The starting design is a 74-residue minibinder that lays four strands and a loop against the sheet and adjoining loops of its target, a bacterial PaaI family thioesterase. Every structure and binding outcome here comes from prediction, and nothing was measured.

Target sequence: MTNLNPEFIKSIGAKVNNSPFYELTSIKLKEIAWGECIMEVIVQQKHLQPYGMVHGGVFASLVDAAAYWAVFTQIDDEAKMITVEIKVNYLAPASTGRLIAKGKSIKVGRTLCLGEVAIENGEGKILAHGTATMMVLPDLEIEGDFDLPSKRIQPRKPDHTL

Starting binder sequence: LEEIVAEIYRQAYAVLEEEGADPASVQMQLYIDKDDNEIILVVTFLTAEGDNVLILRRNADISDEISIELRKYN

Predicted complex (target, then binder):
């Protein structure tokens, strides 16, 4: 069993949960482990489409986010990853309560990465399911900074799971 | 290559029939990853019991065998 570095978990949680889009949508990263994550939305008025049901875009955002962060735990520290495509199956409506997105990796290749997400309500009923196709860009450095512990904790070891 | 892809689809359809998949719900996506020498078929479908994800893969660097994983959601 591969365990994530606790300092990485703290850092990624803070970065994700304090980012503008996740603040806007009220999406929270609740748990993250090797190849897995749990993200959550507590439904608010802002999430509703005109007829009072959770907008499909909320489910799509959860699929996009939970698949990405699940797979992100398994790519190399220096690697960058972009999402190419998501697919969402809208299986049941919701209007209140918790939306719990459980992300799992399917494949983490040198270039191709795949993840899946099941979204449930607080009673375990599936509301939506989706997949995401992502690409790793190992030869291209994005000029932005990820502000992760890797700069001070990881450089001397190939495996940094603590 | 054509033979392994055909076998992957054949095995996928056998699982779909065995599980009682609703034909109208079946969606399939094939990925051919030449960098990793891997072929993956991801199938989503509904049954009377709920949503399902079927994953078939063959990695030629590991084995010529097709591995099958079925994830069920109720």
């Amino acid at each position: 069993m591969t365990n994530l570095n606790p300092e990485f978990i703290k850092s990624i949680g803070a970065k994700v949960n304090n980012s503008p889009f996740y603040e806007l949508t009220s999406i929270k990263l609740k748990e993250i482990a090797w190849g897995e994550c749990i993200m959550e939305v507590i439904v608010q008025q802002k999430h509703l489409q005109p007829y009072g049901m959770v907008h499909g875009g909320v489910f799509a955002s959860l699929v996009d986010a939970a698949a990405y962060w699940a797979v992100f735990t398994q790519i190399d520290d220096e690697a960058k990853m972009i999402t190419v495509e998501i697919k969402v199956n809208y299986l049941a409506p919701a209007s209140t309560g918790r939306l719990i997105a459980k992300g799992k990796s399917i494949k983490v290749g040198r270039t191709l990465c795949l993840g899946e997400v099941a979204i449930e309500n607080g009673e375990g009923k599936i509301l939506a399911h989706g997949t995401a196709t992502m690409m790793v860009l190992p030869d291209l450095e994005i000029e932005g900074d990820f502000d992760l512990p890797s700069k001070r904790i990881q450089p001397r070891k190939p495996d940094h799971t603590l | 290559l054509e033979e392994i892809v055909a076998e992957i689809y054949r095995q996928a359809y056998a699982v779909l029939e065995e599980e009682g998949a609703d034909p109208a719900s079946v969606q399939m996506q094939l990925y051919i990853d030449k960098d990793d020498n891997e072929i993956i078929l991801v199938v989503t479908f509904l049954t009377a019991e709920g949503d399902n994800v079927l994953i078939l893969r063959r990695n030629a660097d590991i084995s010529d065998e097709i591995s099958i994983e079925l994830r069920k959601y109720n």

On one side of the interface, the binder's acidic D33, D35, D36 and E38 gather around target K107, R110 and T111. Nearby, binder Y31 lies on target L112, L114 and T133, while binder I55 and R57 meet target I106. On the other side, binder D51, V53, R71 and Y73 cover a surface that includes target L91, E116, I126 and H129. Binder Q27 hydrogen-bonds to target K87. Each round mutates the running best, initially this design, and is judged against it.

Round 1 makes I40K on the binder's second strand, which is expected to hurt. The isoleucine rests against target K107, and with lysine in its place the binder cannot be placed reliably. A positive charge next to K107 probably repels it and competes for the binder's nearby acids. I40 stays.

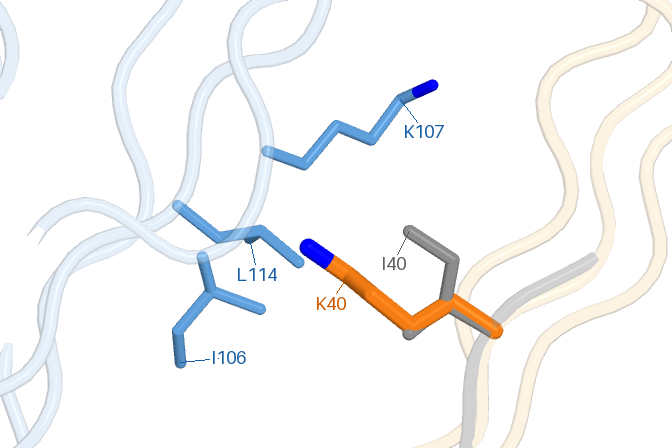
I40K is laid onto the earlier pose near target I106, K107 and L114, with the old side chain gray, the new one orange and target residues blue. Throughout, dashed lines are the polar contacts of just the one model drawn; the discussion ignores those that don't recur across predictions.

Round 2 combines Y31R/D35W/D36N/I40W, and the set is expected to hurt. It removes the ring lying on target L112 and L114, replaces two loop acids facing target R110, and adds bulk beside target K107. No dependable bound arrangement emerges. A more positive binder plausibly suits this basic patch poorly, though no single mutation can be blamed, and none is kept.

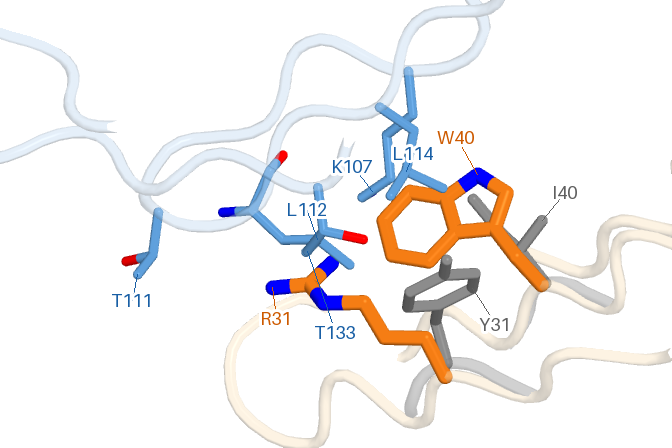
Y31R and I40W are overlaid on the earlier pose beside target K107, T111, L112, L114 and T133.

In round 3, D51F on the third strand is expected to help greatly. The aspartate sits against target L91 and H129 without forming a salt bridge. Phenylalanine keeps both neighbors and extends to target N89. The likely benefit is that a nonpolar ring covers the leucine, where a carboxylate would give up water for little return. The gain comes despite the loss of hydrogen bonds from binder Y31 to target T133 and from binder Y73 to target E116. F51 joins the running best.

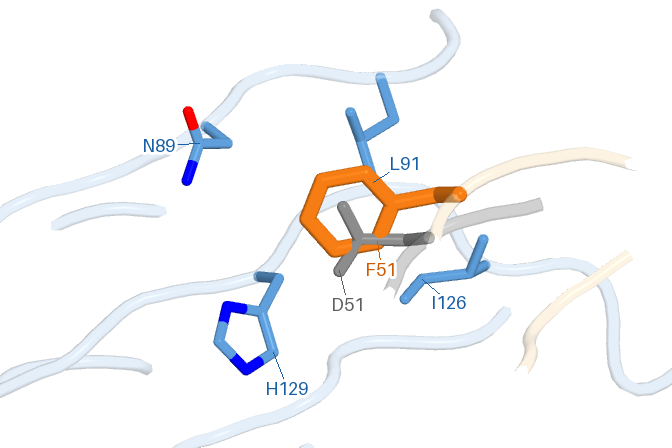
D51F is shown with target N89, L91, I126 and H129.

Round 4 pairs D35E with V42L, and together they are expected to help. In the binder's loop, glutamate preserves the hydrogen bonds to target R110 and T111, and its longer chain now leans on R110. On the second strand, leucine reaches target T131, which valine only grazes, although binder I40 loses touch with target I106. Each mutation adds a carbon while keeping its chemistry, so either may be closing a small gap. Both are carried forward.

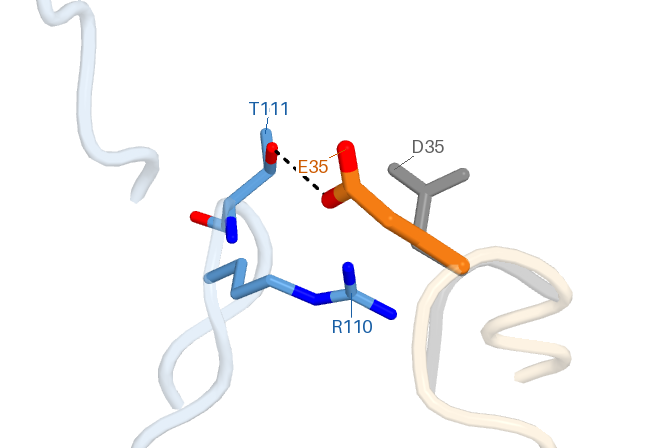
D35E appears beside target R110 and T111.

Q27Y, on the first strand, is expected to make little difference in round 5. Glutamine's hydrogen bond to target K87 gives way to a ring resting against the same lysine. The trade appears even, and Q27 remains.

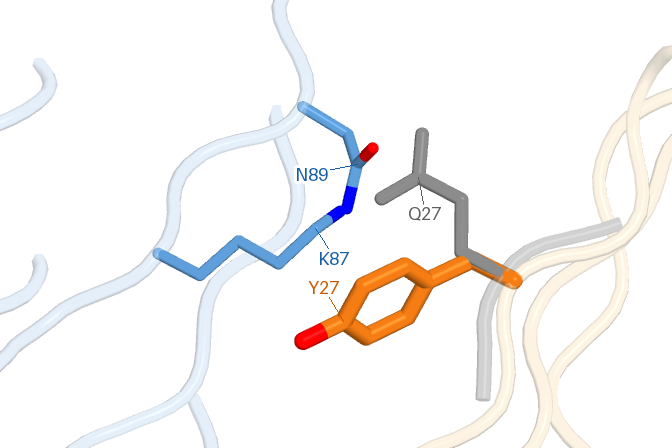
Q27Y is drawn with target K87 and N89.

Round 6 tries Q27M, which is expected neither to help nor to hurt. Like tyrosine, methionine lies along target K87 without the hydrogen bond. Lysine offers both a hydrocarbon stem and a charged tip, which may explain why such different partners serve equally well. The running best is unchanged.

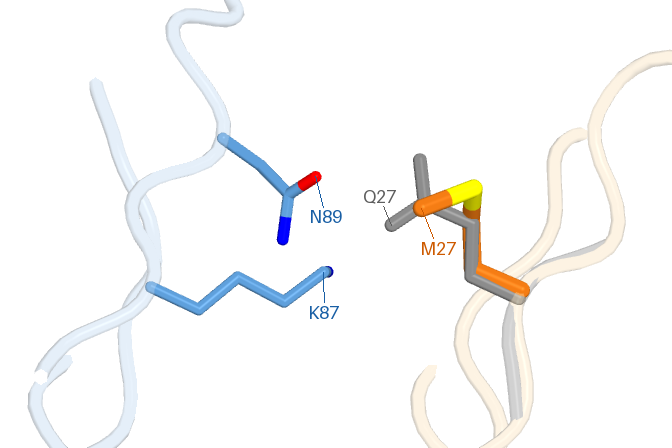
Q27M is shown near target K87 and N89.

Round 7 puts D36G in the loop, and this is expected to hurt badly. The aspartate forms salt bridges with target K107 and R110, hydrogen-bonds to the R110 backbone and touches target G109. Glycine holds none of these contacts. Its neighbors suffer too, as binder E35 lets go of target R110 and binder D33 leaves target L112. D36 therefore seems to anchor the whole loop, which glycine's flexibility may loosen further. The aspartate is retained.

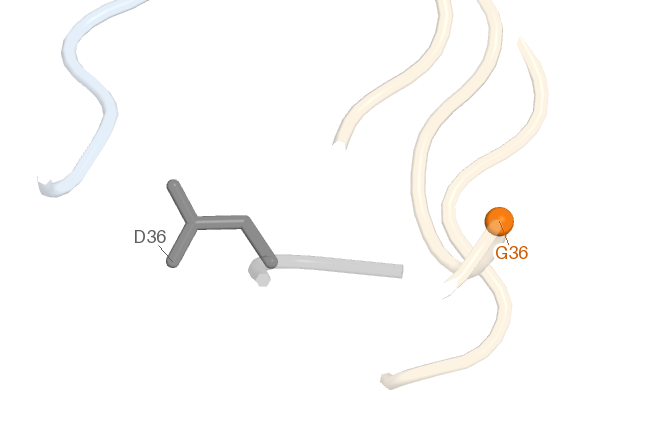
D36G is shown with the old binder laid onto the new pose and no target residue close enough to draw.

For round 8 the mutations are E38Y/N74L, a pair expected to hurt considerably. Tyrosine on the second strand still touches target K107 but cannot replace glutamate's salt bridge, and binder I55 and R57 lose their hold on target I106. At the binder's C terminus, asparagine only skims the target and leucine finds no lasting contact. The lost charge is the likelier cause, though the pair does not isolate it. Both are dropped.

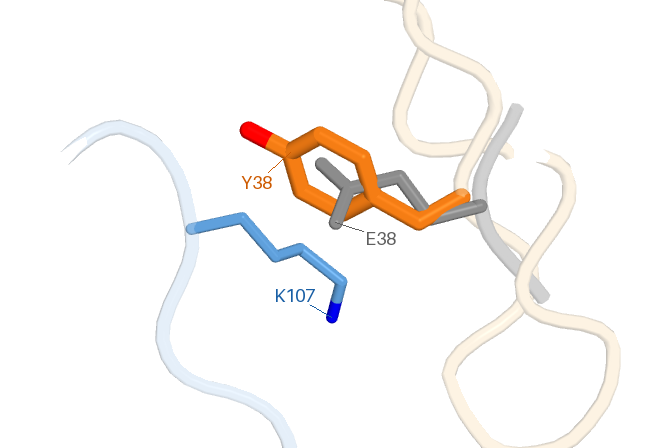
E38Y is drawn next to target K107.

Round 9 introduces Y31I/E35L/F51M/N74H, which is expected to hurt. Binder I31 keeps target L114 but misses the L112 that tyrosine reaches. Binder L35 retains the contacts with target R110, yet its nonpolar side chain cannot hydrogen-bond to target T111. Binder M51 exchanges target N89 for I126, and H74 stays at the fringe. Thinner packing at 31 or the missing bond at 35 could contribute, but the effects are entangled. The set is discarded.

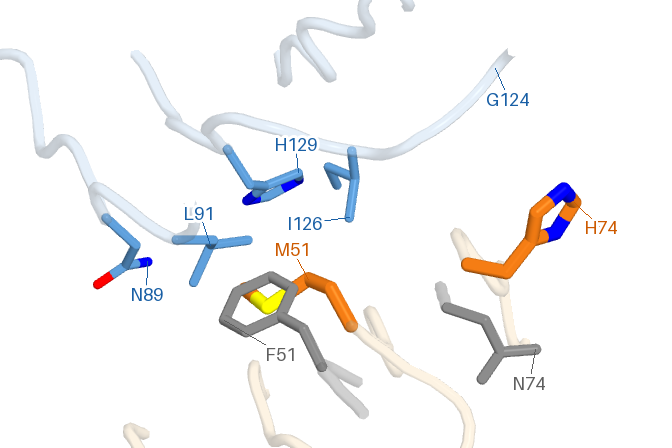
F51M and N74H appear with target N89, L91, G124, I126 and H129.

In round 10, A60G is expected to leave binding much as it is. Neither residue at this binder loop position keeps contact with the target, so removing the methyl group has little to disturb there. A60 stays.

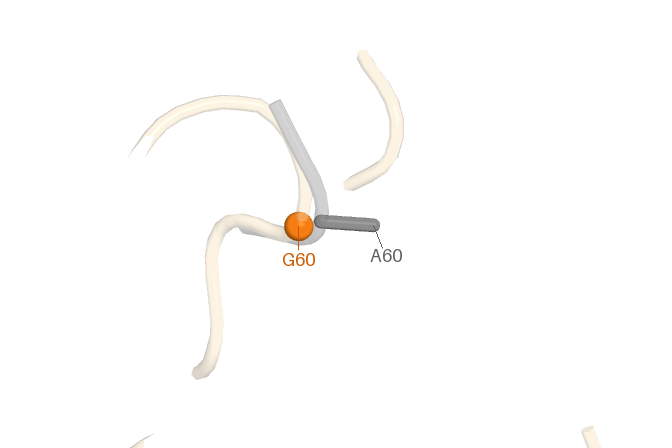
A60G is shown with no target residue near enough to draw.

Round 11 applies Y31H/E35I/E38Y/R57P and is expected to hurt severely. The original residues engage target L112, L114, R110, T111, K107 and I106, while the variant's placement is too uncertain to read contacts from. Two acids facing the basic patch are gone, and proline, which lacks a backbone NH, may disrupt the binder's third strand. Any of these could matter, and the running best stands.

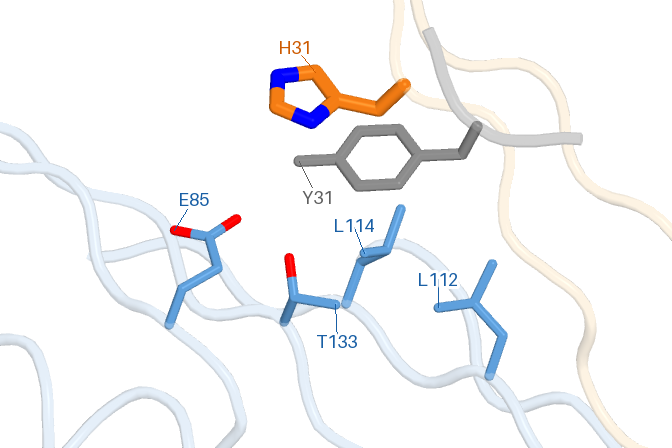
Y31H is laid onto the earlier pose among target E85, L112, L114 and T133.

Round 12 tests F51M alone, and no real change is expected. Methionine covers target L91 and H129 as phenylalanine does, touching target I126 in place of N89. The position thus seems to want a sizable nonpolar side chain, aromatic or otherwise. This also suggests that the loss in round 9 involves the other mutations. F51 is retained.

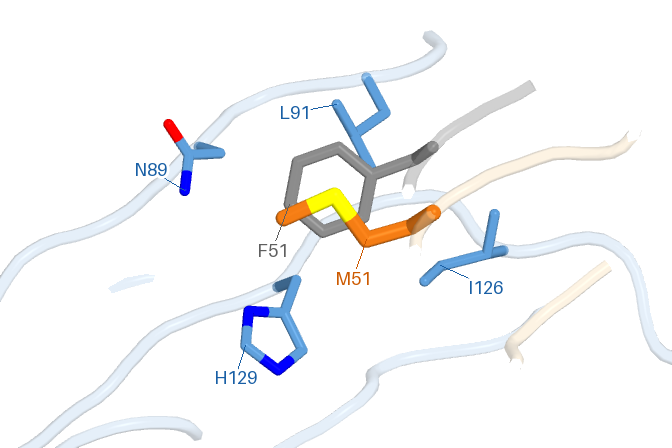
F51M is drawn against target N89, L91, I126 and H129.

V53T, on the third strand, is expected to help in round 13. Threonine has nearly the shape of valine, with a hydroxyl replacing a methyl, and both rest on target H129. Elsewhere, binder Y31 regains its hydrogen bond to target T133 and binder L42 reaches target I106, while binder R71 loses its salt bridge to target E116. The local contacts do not explain the gain, which may reflect a small shift in seating. T53 enters the running best.

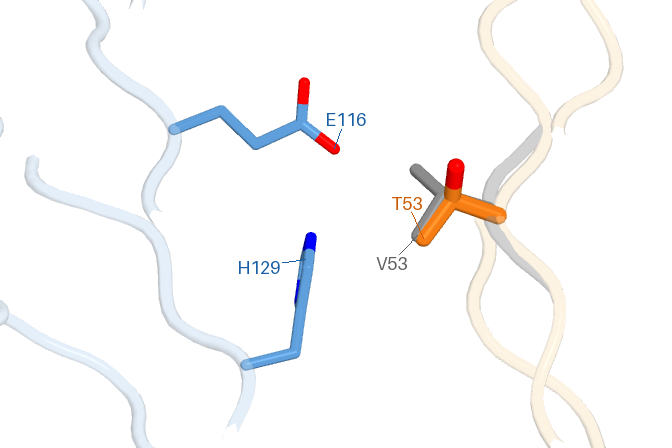
V53T is shown with target E116 and H129.

Round 14 makes Y73H on the fourth strand, a mutation expected to hurt. Tyrosine spans target A118, I126 and H129, whereas the smaller histidine reaches only I126. Binder Y31, E35 and I40 also lose contacts. A new hydrogen bond from binder T53 to target H129 and the restored salt bridge from binder R71 apparently cannot make up for the reduced coverage. Y73 stays.

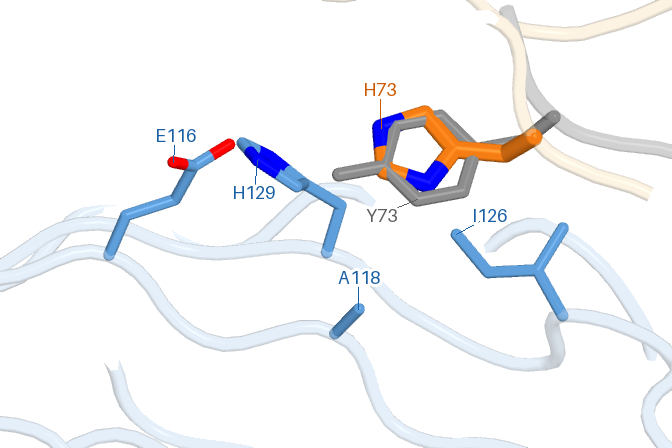
Y73H appears alongside target E116, A118, I126 and H129.

With Y31H/I68V in round 15, binding is expected to hold about level. Histidine keeps a ring on target L112 and L114 but gives up the packing and hydrogen bond at target T133, suggesting that these are dispensable. Binder position 68, on the fourth strand, has no persistent target contact either way. Neither mutation is adopted.

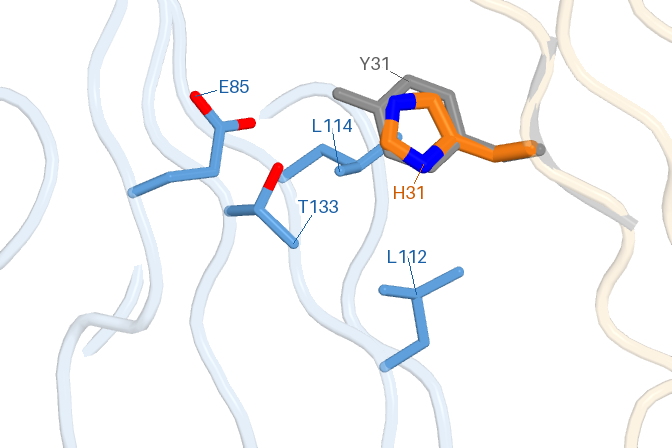
Y31H is shown with target E85, L112, L114 and T133.

Round 16 shortens two side chains through Q27S/E38D, with an effect expected to be neutral. Serine loses the hydrogen bond to target K87 and hardly reaches it, again marking binder position 27 as tolerant. Aspartate preserves the salt bridge to target K107. Set beside the variants containing E38Y, this suggests that charge matters more than length at 38. The running best carries on unchanged.

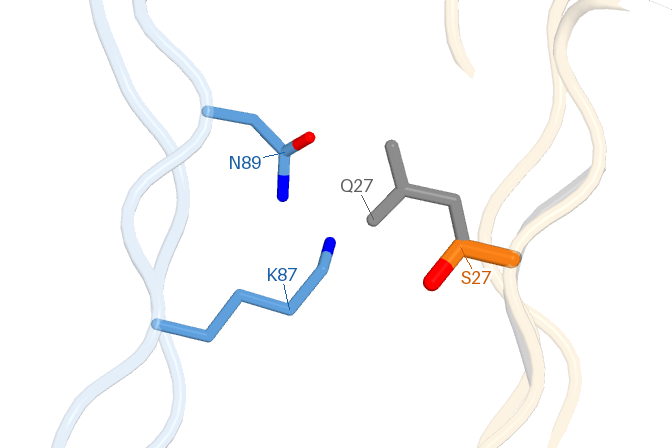
Q27S is drawn near target K87 and N89.

In round 17, L42H/T53V is expected to hurt. Histidine keeps contact with target T131 and hydrogen-bonds to target E116, but abandons the leucine's packing against target I106. Valine still rests on target H129. Because T53V undoes a favorable mutation, it could account for the decline by itself, leaving histidine's role uncertain. The pair is rejected.

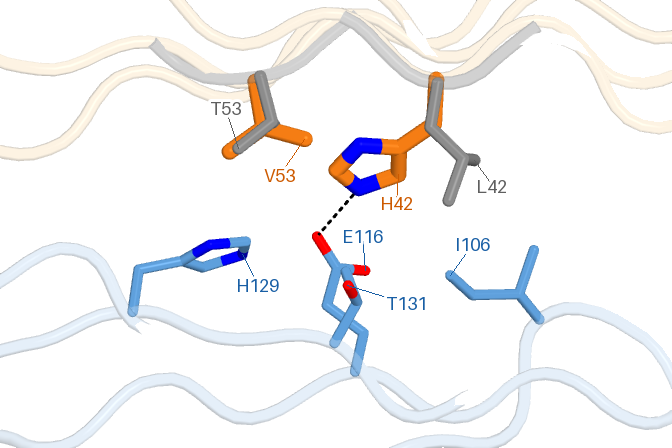
L42H and T53V are shown with target I106, E116, H129 and T131.

Round 18 brings Q27E/Y31H/A48E/T53F, and the combination is expected to help. Where threonine touches only target H129, binder F53 spreads across target I106, E116, H129 and T131. Binder E27 turns the hydrogen bond with target K87 into a salt bridge. Binder H31 keeps only target L114, and loop position 48 remains off the interface. Binder R71 and Y73 also recover their polar contacts with target E116. Fuller packing at 53 and charge pairing at 27 are plausible sources of the gain, though neither is tested alone. All four are kept.

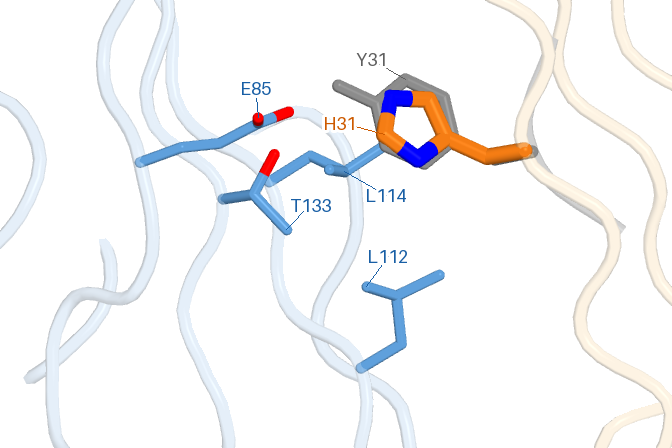
Y31H appears beside target E85, L112, L114 and T133.

The best design overall is that of round 18, which differs from the start by Q27E/Y31H/D35E/V42L/A48E/D51F/V53F. It is predicted to bind far better than the start, and its interface is modelled with confidence.

Final binder sequence: LEEIVAEIYRQAYAVLEEEGADPASVEMQLHIDKEDNEIILLVTFLTEEGFNFLILRRNADISDEISIELRKYN

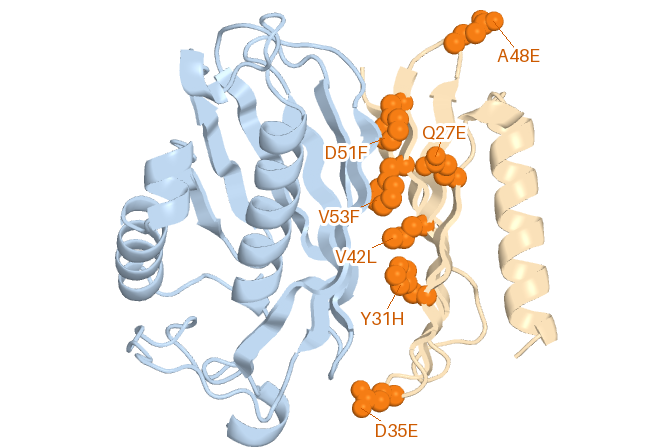
The whole final complex shows the target in pale blue and the binder in pale orange, with side chains that differ from the start as orange spheres.

Against this target, the predictions favor an acidic cluster around target K107 and R110. Binder D36 is its clearest anchor, supported by D33, E35 and either acid at 38, with nonpolar I40 alongside. Across the sheet they favor broad nonpolar coverage: phenylalanine or methionine at binder position 51 over target L91 and H129, and tyrosine at 73 over target A118 and I126. At binder position 53, threonine is preferred to valine, and phenylalanine features in the best combination, where it joins L42, I55 and R57 around target I106. Binder position 31 accepts tyrosine or histidine, and 27 is permissive, with glutamate offering a charge partner for target K87.

The predictions argue against stripping acids from the cluster, placing a positive charge beside target K107, leaving aspartate against target L91, or shrinking the ring at binder position 73. Proline in the binder's third strand is also suspect, although it appears only alongside other mutations.